Nanobody design against a Panicum hallii ubiquitin-like protease domain

The target was the ubiquitin-like protease family profile domain-containing protein from Panicum hallii.

Target sequence: MEFSPKMVIAPVLIHWHWCMYVWDFGRNKIIVLDPMDMPLGEEYMATKHRHSVSIMRAAMQEAKQRYFPNTPANMETWGIEYLTVFEARQHYIRSVRHVLREIL

Starting nanobody, numbered sequentially along the chain: QVKLEESGGGLVQAGGSLRLSCAASGSTSSISNMGWFRQAPGKEREFVADIFFSDGDEYYADSVKGRFTIYRDNYKNTVYLQMNSLKPEDTAVYYCNAFDRRLRRRYWGQGTQVTVSS

A model of the two together, with the target as the first chain:
Amino acid sequence: MEFSPKMVIAPVLIHWHWCMYVWDFGRNKIIVLDPMDMPLGEEYMATKHRHSVSIMRAAMQEAKQRYFPNTPANMETWGIEYLTVFEARQHYIRSVRHVLREIL
Amino acid sequence: QVKLEESGGGLVQAGGSLRLSCAASGSTSSISNMGWFRQAPGKEREFVADIFFSDGDEYYADSVKGRFTIYRDNYKNTVYLQMNSLKPEDTAVYYCNAFDRRLRRRYWGQGTQVTVSS
Repeated sequence: MEFSPKMVIAPVLIHWHWCMYVWDFGRNKIIVLDPMDMPLGEEYMATKHRHSVSIMRAAMQEAKQRYFPNTPANMETWGIEYLTVFEARQHYIRSVRHVLREIL
Repeated sequence: QVKLEESGGGLVQAGGSLRLSCAASGSTSSISNMGWFRQAPGKEREFVADIFFSDGDEYYADSVKGRFTIYRDNYKNTVYLQMNSLKPEDTAVYYCNAFDRRLRRRYWGQGTQVTVSS
């Protein structure tokens, strides 16, 4: 039996603060949830997360090939969205609610 | 409450250098990082540099990387921005900010003007 995830969630520790990376297979997006407020803008968030996103993208592509080989996904093409906790709840309320409680 | 006081701004010729300082005072024990943003007239505020106190990691906007250096005085809640090889496009009001992790609140200074003439 094949297992095809809708969403994979990984906690990431950056500067001793927990962040959450979400692979959204329905939207082909990597969602970065950083509990520090997003009013600083996309350049700040992209700069802060650049290295860890690169590592996690490669690791998840390998995991996808190993455990979900029949899922058609090429994560090298996935864009990144930087969301606040509030925005994530509006877009992912049922899928990530339990996880967001851990980082809040 | 945290108060931020910037200093060190001024007028400088292109190619010159300037050092900004930002001193944090008040209830500062929970500040996790401090940094700099800038805003030119008619433009949106943009990221410049940030330093995290836990591990000393530094982050820079692409437009200033290699020219600007952020660093912290370990004995004070003071951060500095060393700006070298200044260009006219670096002209802006520079704002210090600090994030209080416990209160989840970001504080901003009143800004210091940097003007780079050609």

All structures and binding effects described here were computed, and none was measured.

Round 1. The replacements N33->I and D55->T made the modelled interaction much weaker. In the starting nanobody, N33 in CDR1 had grazed target M36 and Y44, and D55 in CDR2 had hydrogen-bonded to target H15. The variant had no reliable pose. Both new side chains branch close to the backbone and may have fitted their loops poorly, but neither was tested alone. The starting sequence remained the working design.

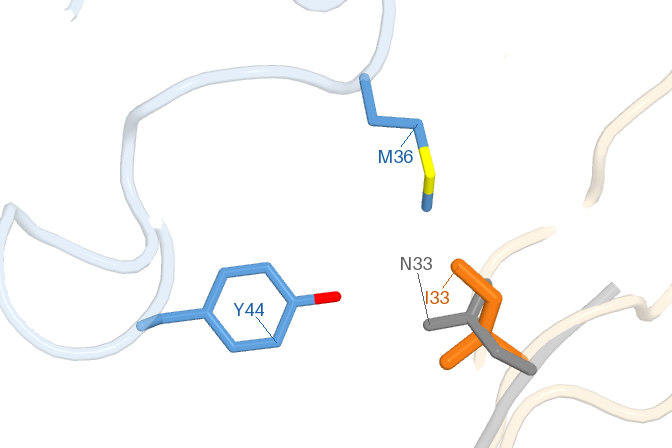
N33->I is overlaid on the earlier pose near target M36 and Y44, with the old side chain gray, the new one orange and target residues blue. Only one of the repeated predictions is pictured each time, with dashes for its possible hydrogen bonds; the discussion ignores those that don't recur across predictions.

Round 2. With F52->I, S54->G, Y59->H and R104->H, predicted affinity was far lower, and the set was dropped. Binder F52 and Y59 had both rested against target H15 and K48, with Y59 also hydrogen-bonding to H15 and touching T47. Binder S54 had made only light contact, while R104 had reached target I103 and L104. No dependable pose emerged, possibly because both CDR2 aromatics had been exchanged for smaller side chains.

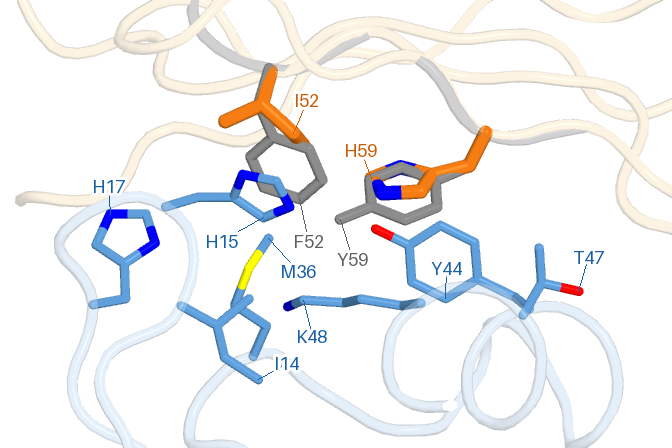
Y59->H and F52->I are laid onto the earlier pose around target H15, T47 and K48.

Round 3. Predicted affinity increased with N33->H, D55->G and R104->Y. Binder H33 lay against target M36 and hydrogen-bonded to D37, a fuller contact than asparagine had made. Y104 in CDR3 gave up the arginine's hydrogen bond to the target I103 backbone and its contact with target L104, settling instead on H17, P35 and M36. Binder R106 also gained a hydrogen bond to the M36 backbone. G55 lost the bond to target H15, so that bond appeared dispensable. Closer packing around M36 plausibly explained the gain, and all three replacements entered the working design.

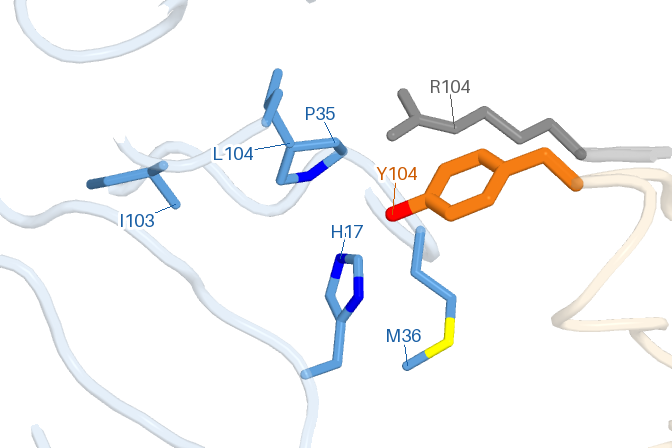
R104->Y is shown with target H17, P35, M36, I103 and L104.

Round 4. Y104->N together with R106->Y lowered predicted affinity sharply. In the working design, binder R106 bonded to the target M36 backbone, formed a salt bridge with D37 and leaned on L40. Tyrosine could not supply that charge, and asparagine at 104 offered little surface to cover target H17, P35 and M36. Either loss could explain why the variant could not be placed with confidence. Neither replacement was kept.

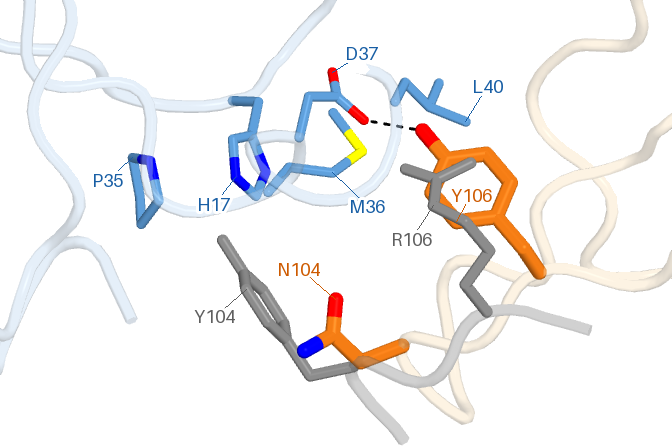
R106->Y and Y104->N are shown beside target H17, P35, M36, D37 and L40.

Round 5. The modelled interaction got much weaker with F52->M, F99->L and R106->E, which were discarded. Binder F52 and F99 had both lain against target M36, and both lost their rings. Glutamate at 106 would have set a negative charge beside target D37, where arginine had made a salt bridge. Repulsion was a reasonable suspect, although no trustworthy pose was available to show it.

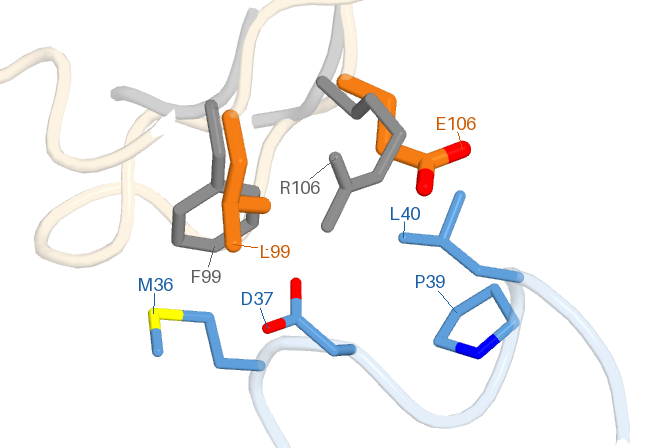
R106->E and F99->L are overlaid on the earlier pose near target M36, D37, P39 and L40.

Round 6. D57->E and F99->M gave higher predicted affinity, and both joined the working design. Binder E57 in CDR2 still lay against target H15, and M99 in CDR3 against target M36. The longer acid or the more flexible methionine may have fitted better, but the unchanged partners left the gain unexplained. Position 99 evidently did not need a ring.

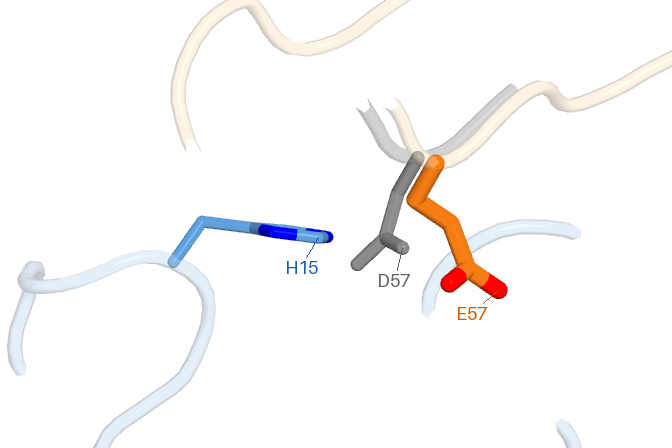
D57->E is shown next to target H15.

Round 7. After S29->F, S32->G, S54->D and R101->L, the modelled interaction got stronger. Binder position 29 had no stable target contact before or after, and G32 lost the serine's faint touch on target H17 and M36. D54 only brushed target W16, to which S54 had hydrogen-bonded in the working design. L101 skimmed H17 and M36, where arginine had rested on H17. Meanwhile binder H33 shifted its packing from M36 to D37. These mostly lighter contacts did not account for the improvement, which may have involved loop shape. All four replacements were carried forward.

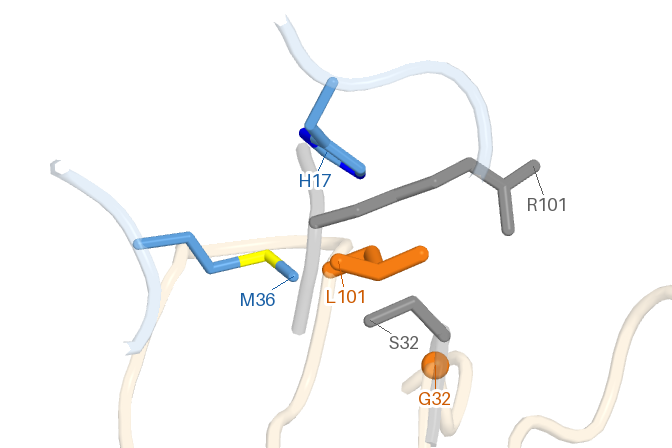
R101->L and S32->G are shown with target H17 and M36.

Round 8. D50->E, F52->V, Y59->K and L101->N produced a large decrease in predicted affinity and were set aside. Binder D50 had packed and hydrogen-bonded against target Y44, next to the surface covered by F52 and Y59, whereas L101 had been marginal. No credible pose remained. The variant probably disturbed too much of CDR2 at once, lengthening the acid, removing both rings and bringing a positive charge toward target K48.

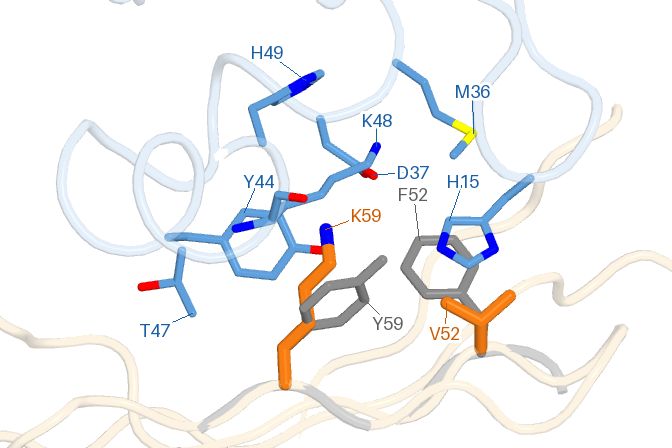
Y59->K and F52->V are laid onto the earlier pose near target H15, M36, Y44, T47 and K48.

Round 9. Predicted affinity fell steeply with D50->T, Y59->R and Y104->R, leaving the working design unchanged. Threonine removed the carboxylate that had bonded to target Y44. The arginines displaced rings that had covered target H15, T47 and K48 on one side and H17 and M36 on the other. The variant lacked a reliable pose, so the loss could not be divided among these sites.

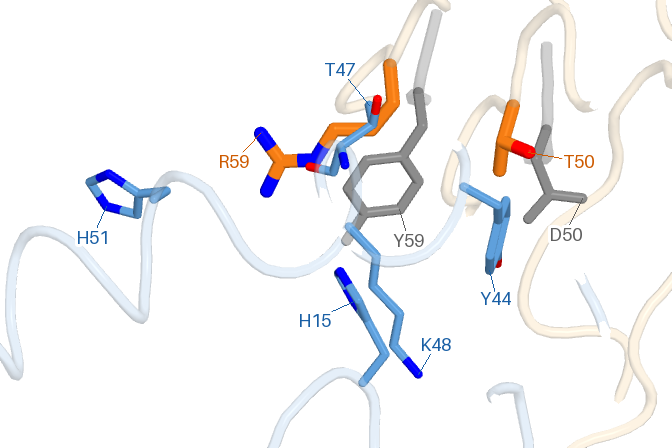
Y59->R and D50->T are shown near target H15, Y44, T47, K48 and H51.

Round 10. For H33->N with F52->Y, the modelled interaction was much weaker, and the pair was not kept. Binder N33 retained the hydrogen bond to target D37 and added one to Y44, but lost the histidine's packing on D37. Y52 stayed on target H15 and M36 and hydrogen-bonded to D37 and K48, though it no longer packed against K48. Binder L101 also settled onto M36. The contacts did not clearly explain so large a loss. One possibility was that the new hydrogen bonds did not repay the lost packing and the cost of shielding polar groups from water.

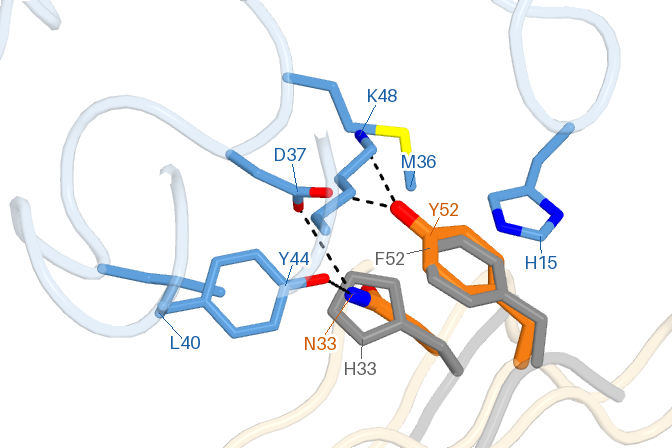
F52->Y and H33->N are shown among target H15, M36, D37, L40, Y44 and K48.

Round 11. E58->K and L103->R left predicted affinity about the same. Neither binder position, 58 in CDR2 or 103 in CDR3, held a lasting contact with the target before or after. That probably explained why even a charge reversal was tolerated. The working design kept E58 and L103.

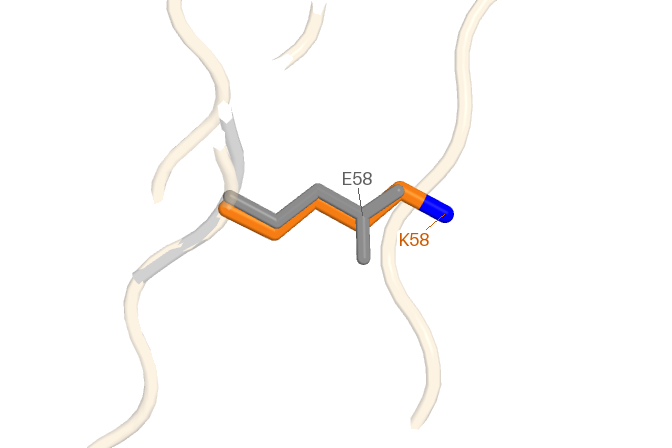
E58->K is shown with no target residue close enough to draw.

Round 12. The combination of D50->N, Y59->K, N97->D and L101->Y gave far lower predicted affinity and was dropped. Binder N97 had only skirted target L40, and L101 had only skirted H17 and M36. The more substantial contacts at stake were those of binder D50 with target Y44 and of binder Y59 with target H15, T47 and K48. Their disruption seemed the likelier cause, although the variant gave no dependable structure to inspect.

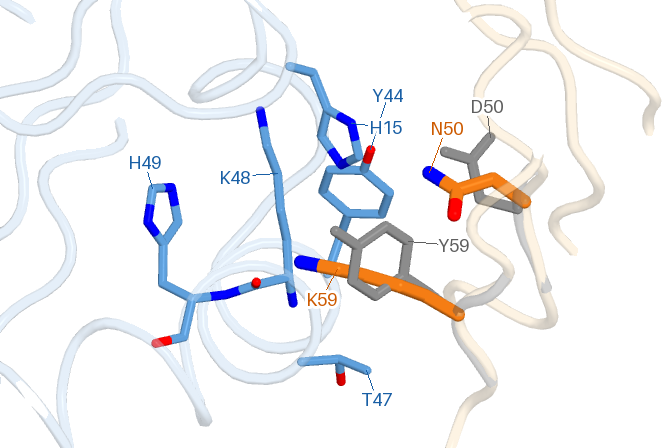
Y59->K and D50->N are overlaid on the earlier pose by target H15, Y44, T47, K48 and H49.

Round 13. Y59->E, M99->W and R106->K weakened the modelled interaction greatly, and none was adopted. Glutamate removed the ring from target H15, and tryptophan added bulk where binder M99 had met target M36. Lysine kept the charge at 106 but lacked arginine's broad hydrogen-bonding group, which may have been needed to reach both target D37 and the M36 backbone. With the pose uncertain, each explanation remained tentative.

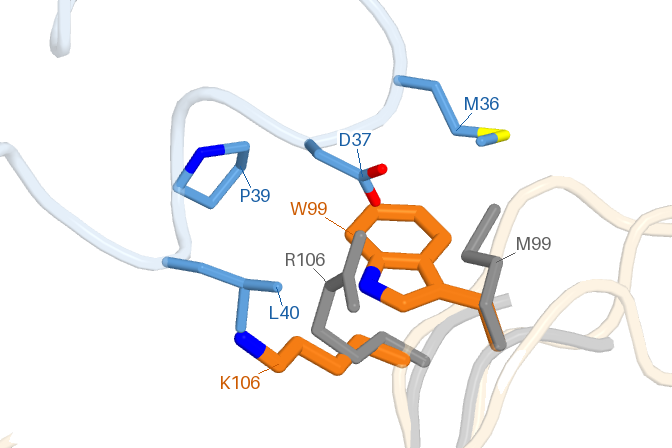
R106->K and M99->W are laid onto the earlier pose near target M36, D37, P39 and L40.

Round 14. With H33->L, D50->K, Y59->R and Y104->K, predicted affinity decreased heavily. The nanobody took a different pose. Binder L33 moved from target D37 to E43, and K50 traded target Y44 for a salt bridge with E43. R59 held no stable contact. K104 left target H17 and M36 to lie on D37, L40 and Y44, forming a salt bridge with D37. The new charge pairs apparently did not make up for the original contacts, and the working design stood.

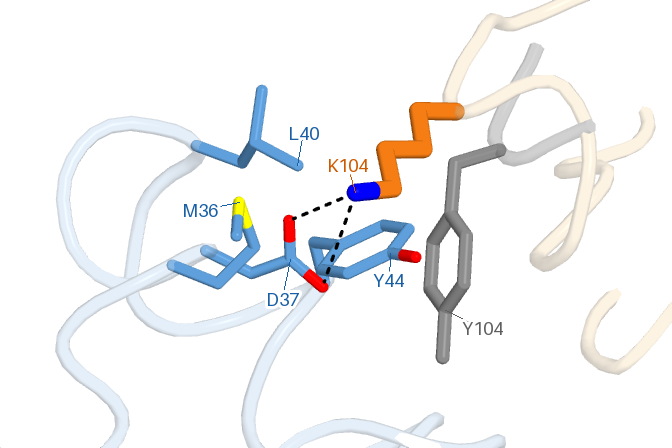
Y104->K is shown with target M36, D37, L40 and Y44, with the old binder laid onto the new pose.

Round 15. The modelled interaction was essentially unchanged by L103->R and R105->E. Both binder positions flank Y104 in CDR3, yet neither engaged the target steadily with its old or new side chain. As in round 11, charge seemed to matter little away from the contact surface. The replacements were not carried forward.

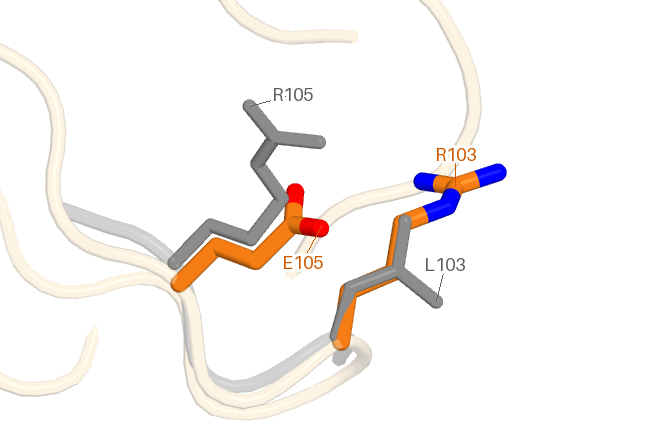
L103->R and R105->E are shown with no target residue near enough to draw.

Round 16. Predicted affinity was much lower after D50->N, D54->E and Y59->E, so the working design was retained. Binder D54 had only brushed target W16, while D50 and Y59 had hydrogen-bonded to target Y44 and H15. No reliable pose was found. Glutamate at 59 might in principle have paired with target K48, but acidic and basic replacements had now both accompanied large losses, suggesting that the tyrosine's ring and hydroxyl mattered more than charge.

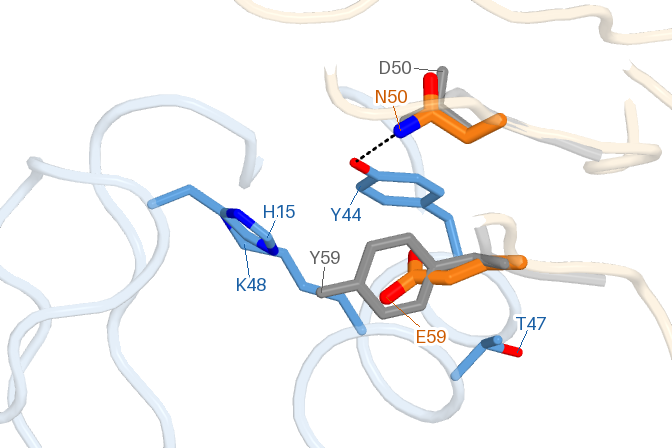
Y59->E and D50->N are shown with target H15, Y44, T47 and K48.

Round 17. H33->N, F52->Y, L103->R and Y104->R decreased predicted affinity and were not kept. Binder N33 and Y52 repeated their round 10 contacts, L101 again settled on target M36, and R103 stayed clear of the target. Binder R104 exchanged the tyrosine's packing on H17 and M36 for a hydrogen bond to the backbone of target L104, and R106 lost its bond to the M36 backbone. Even so, the decrease was milder than with H33->N and F52->Y alone. The contacts did not explain that difference, which cautioned against treating Y104 as essential.

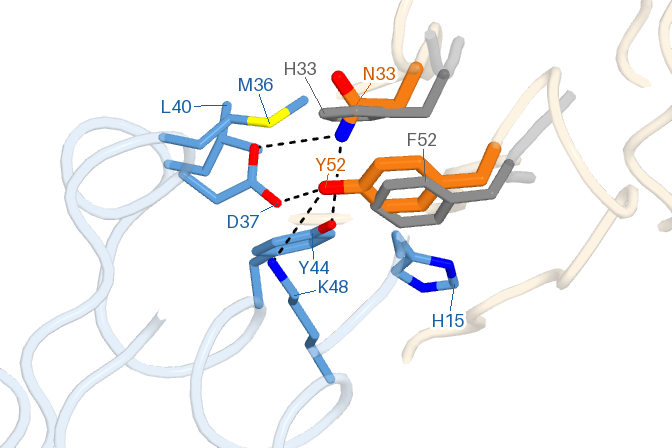
F52->Y and H33->N are shown with target H15, M36, D37, L40, Y44 and K48.

The best design overall was the working design from round 7, which combined S29->F, S32->G, N33->H, S54->D, D55->G, D57->E, F99->M, R101->L and R104->Y. Its predicted affinity was far higher than that of the starting nanobody, and its interface was modelled with moderate confidence.

Final nanobody: QVKLEESGGGLVQAGGSLRLSCAASGSTFSIGHMGWFRQAPGKEREFVADIFFDGGEEYYADSVKGRFTIYRDNYKNTVYLQMNSLKPEDTAVYYCNAMDLRLYRRYWGQGTQVTVSS

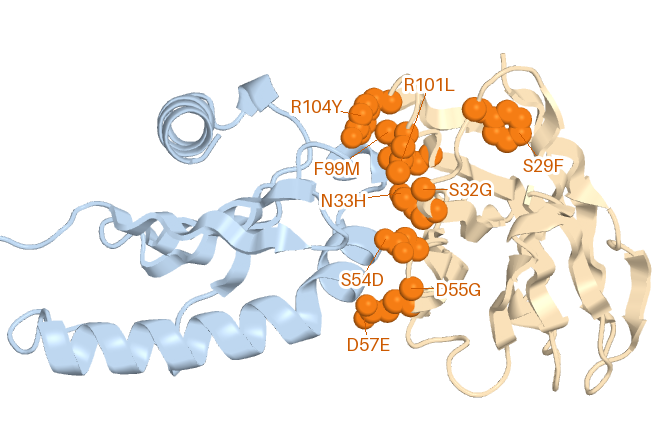
The final complex is shown with the target pale blue, the binder pale orange and the side chains that differ from the start as orange spheres.

The predictions favored a binder that covered the target's H15 loop and the helical face at Y44, T47 and K48 with aromatic side chains. Binder F52 and Y59 did this, supported by the small acid D50 on target Y44 and by E57 on H15. Every variant that changed 50, 52 or 59 had lower predicted affinity, although none changed one of them alone and D50 only ever changed together with Y59.

Around target M36 and D37, the predictions favored packing combined with well-placed hydrogen bonds: histidine at binder 33, methionine at 99, tyrosine at 104 and arginine at 106. The binder framework completed the surface, with F37 and W108 on target L40, F47 on E43, Y44 and T47, and D62 paired with target R50. These framework positions went untested, as did the like-charge pairings of binder E46 with target E43 and binder K65 with target R50.

Binder positions 58, 103 and 105 tolerated changes of charge without predicted benefit. The changes to avoid, on these predictions, were removing the ring at 52, placing a charge at 59, replacing D50 or R106, and trading close packing at 33 and 52 for extra hydrogen bonds.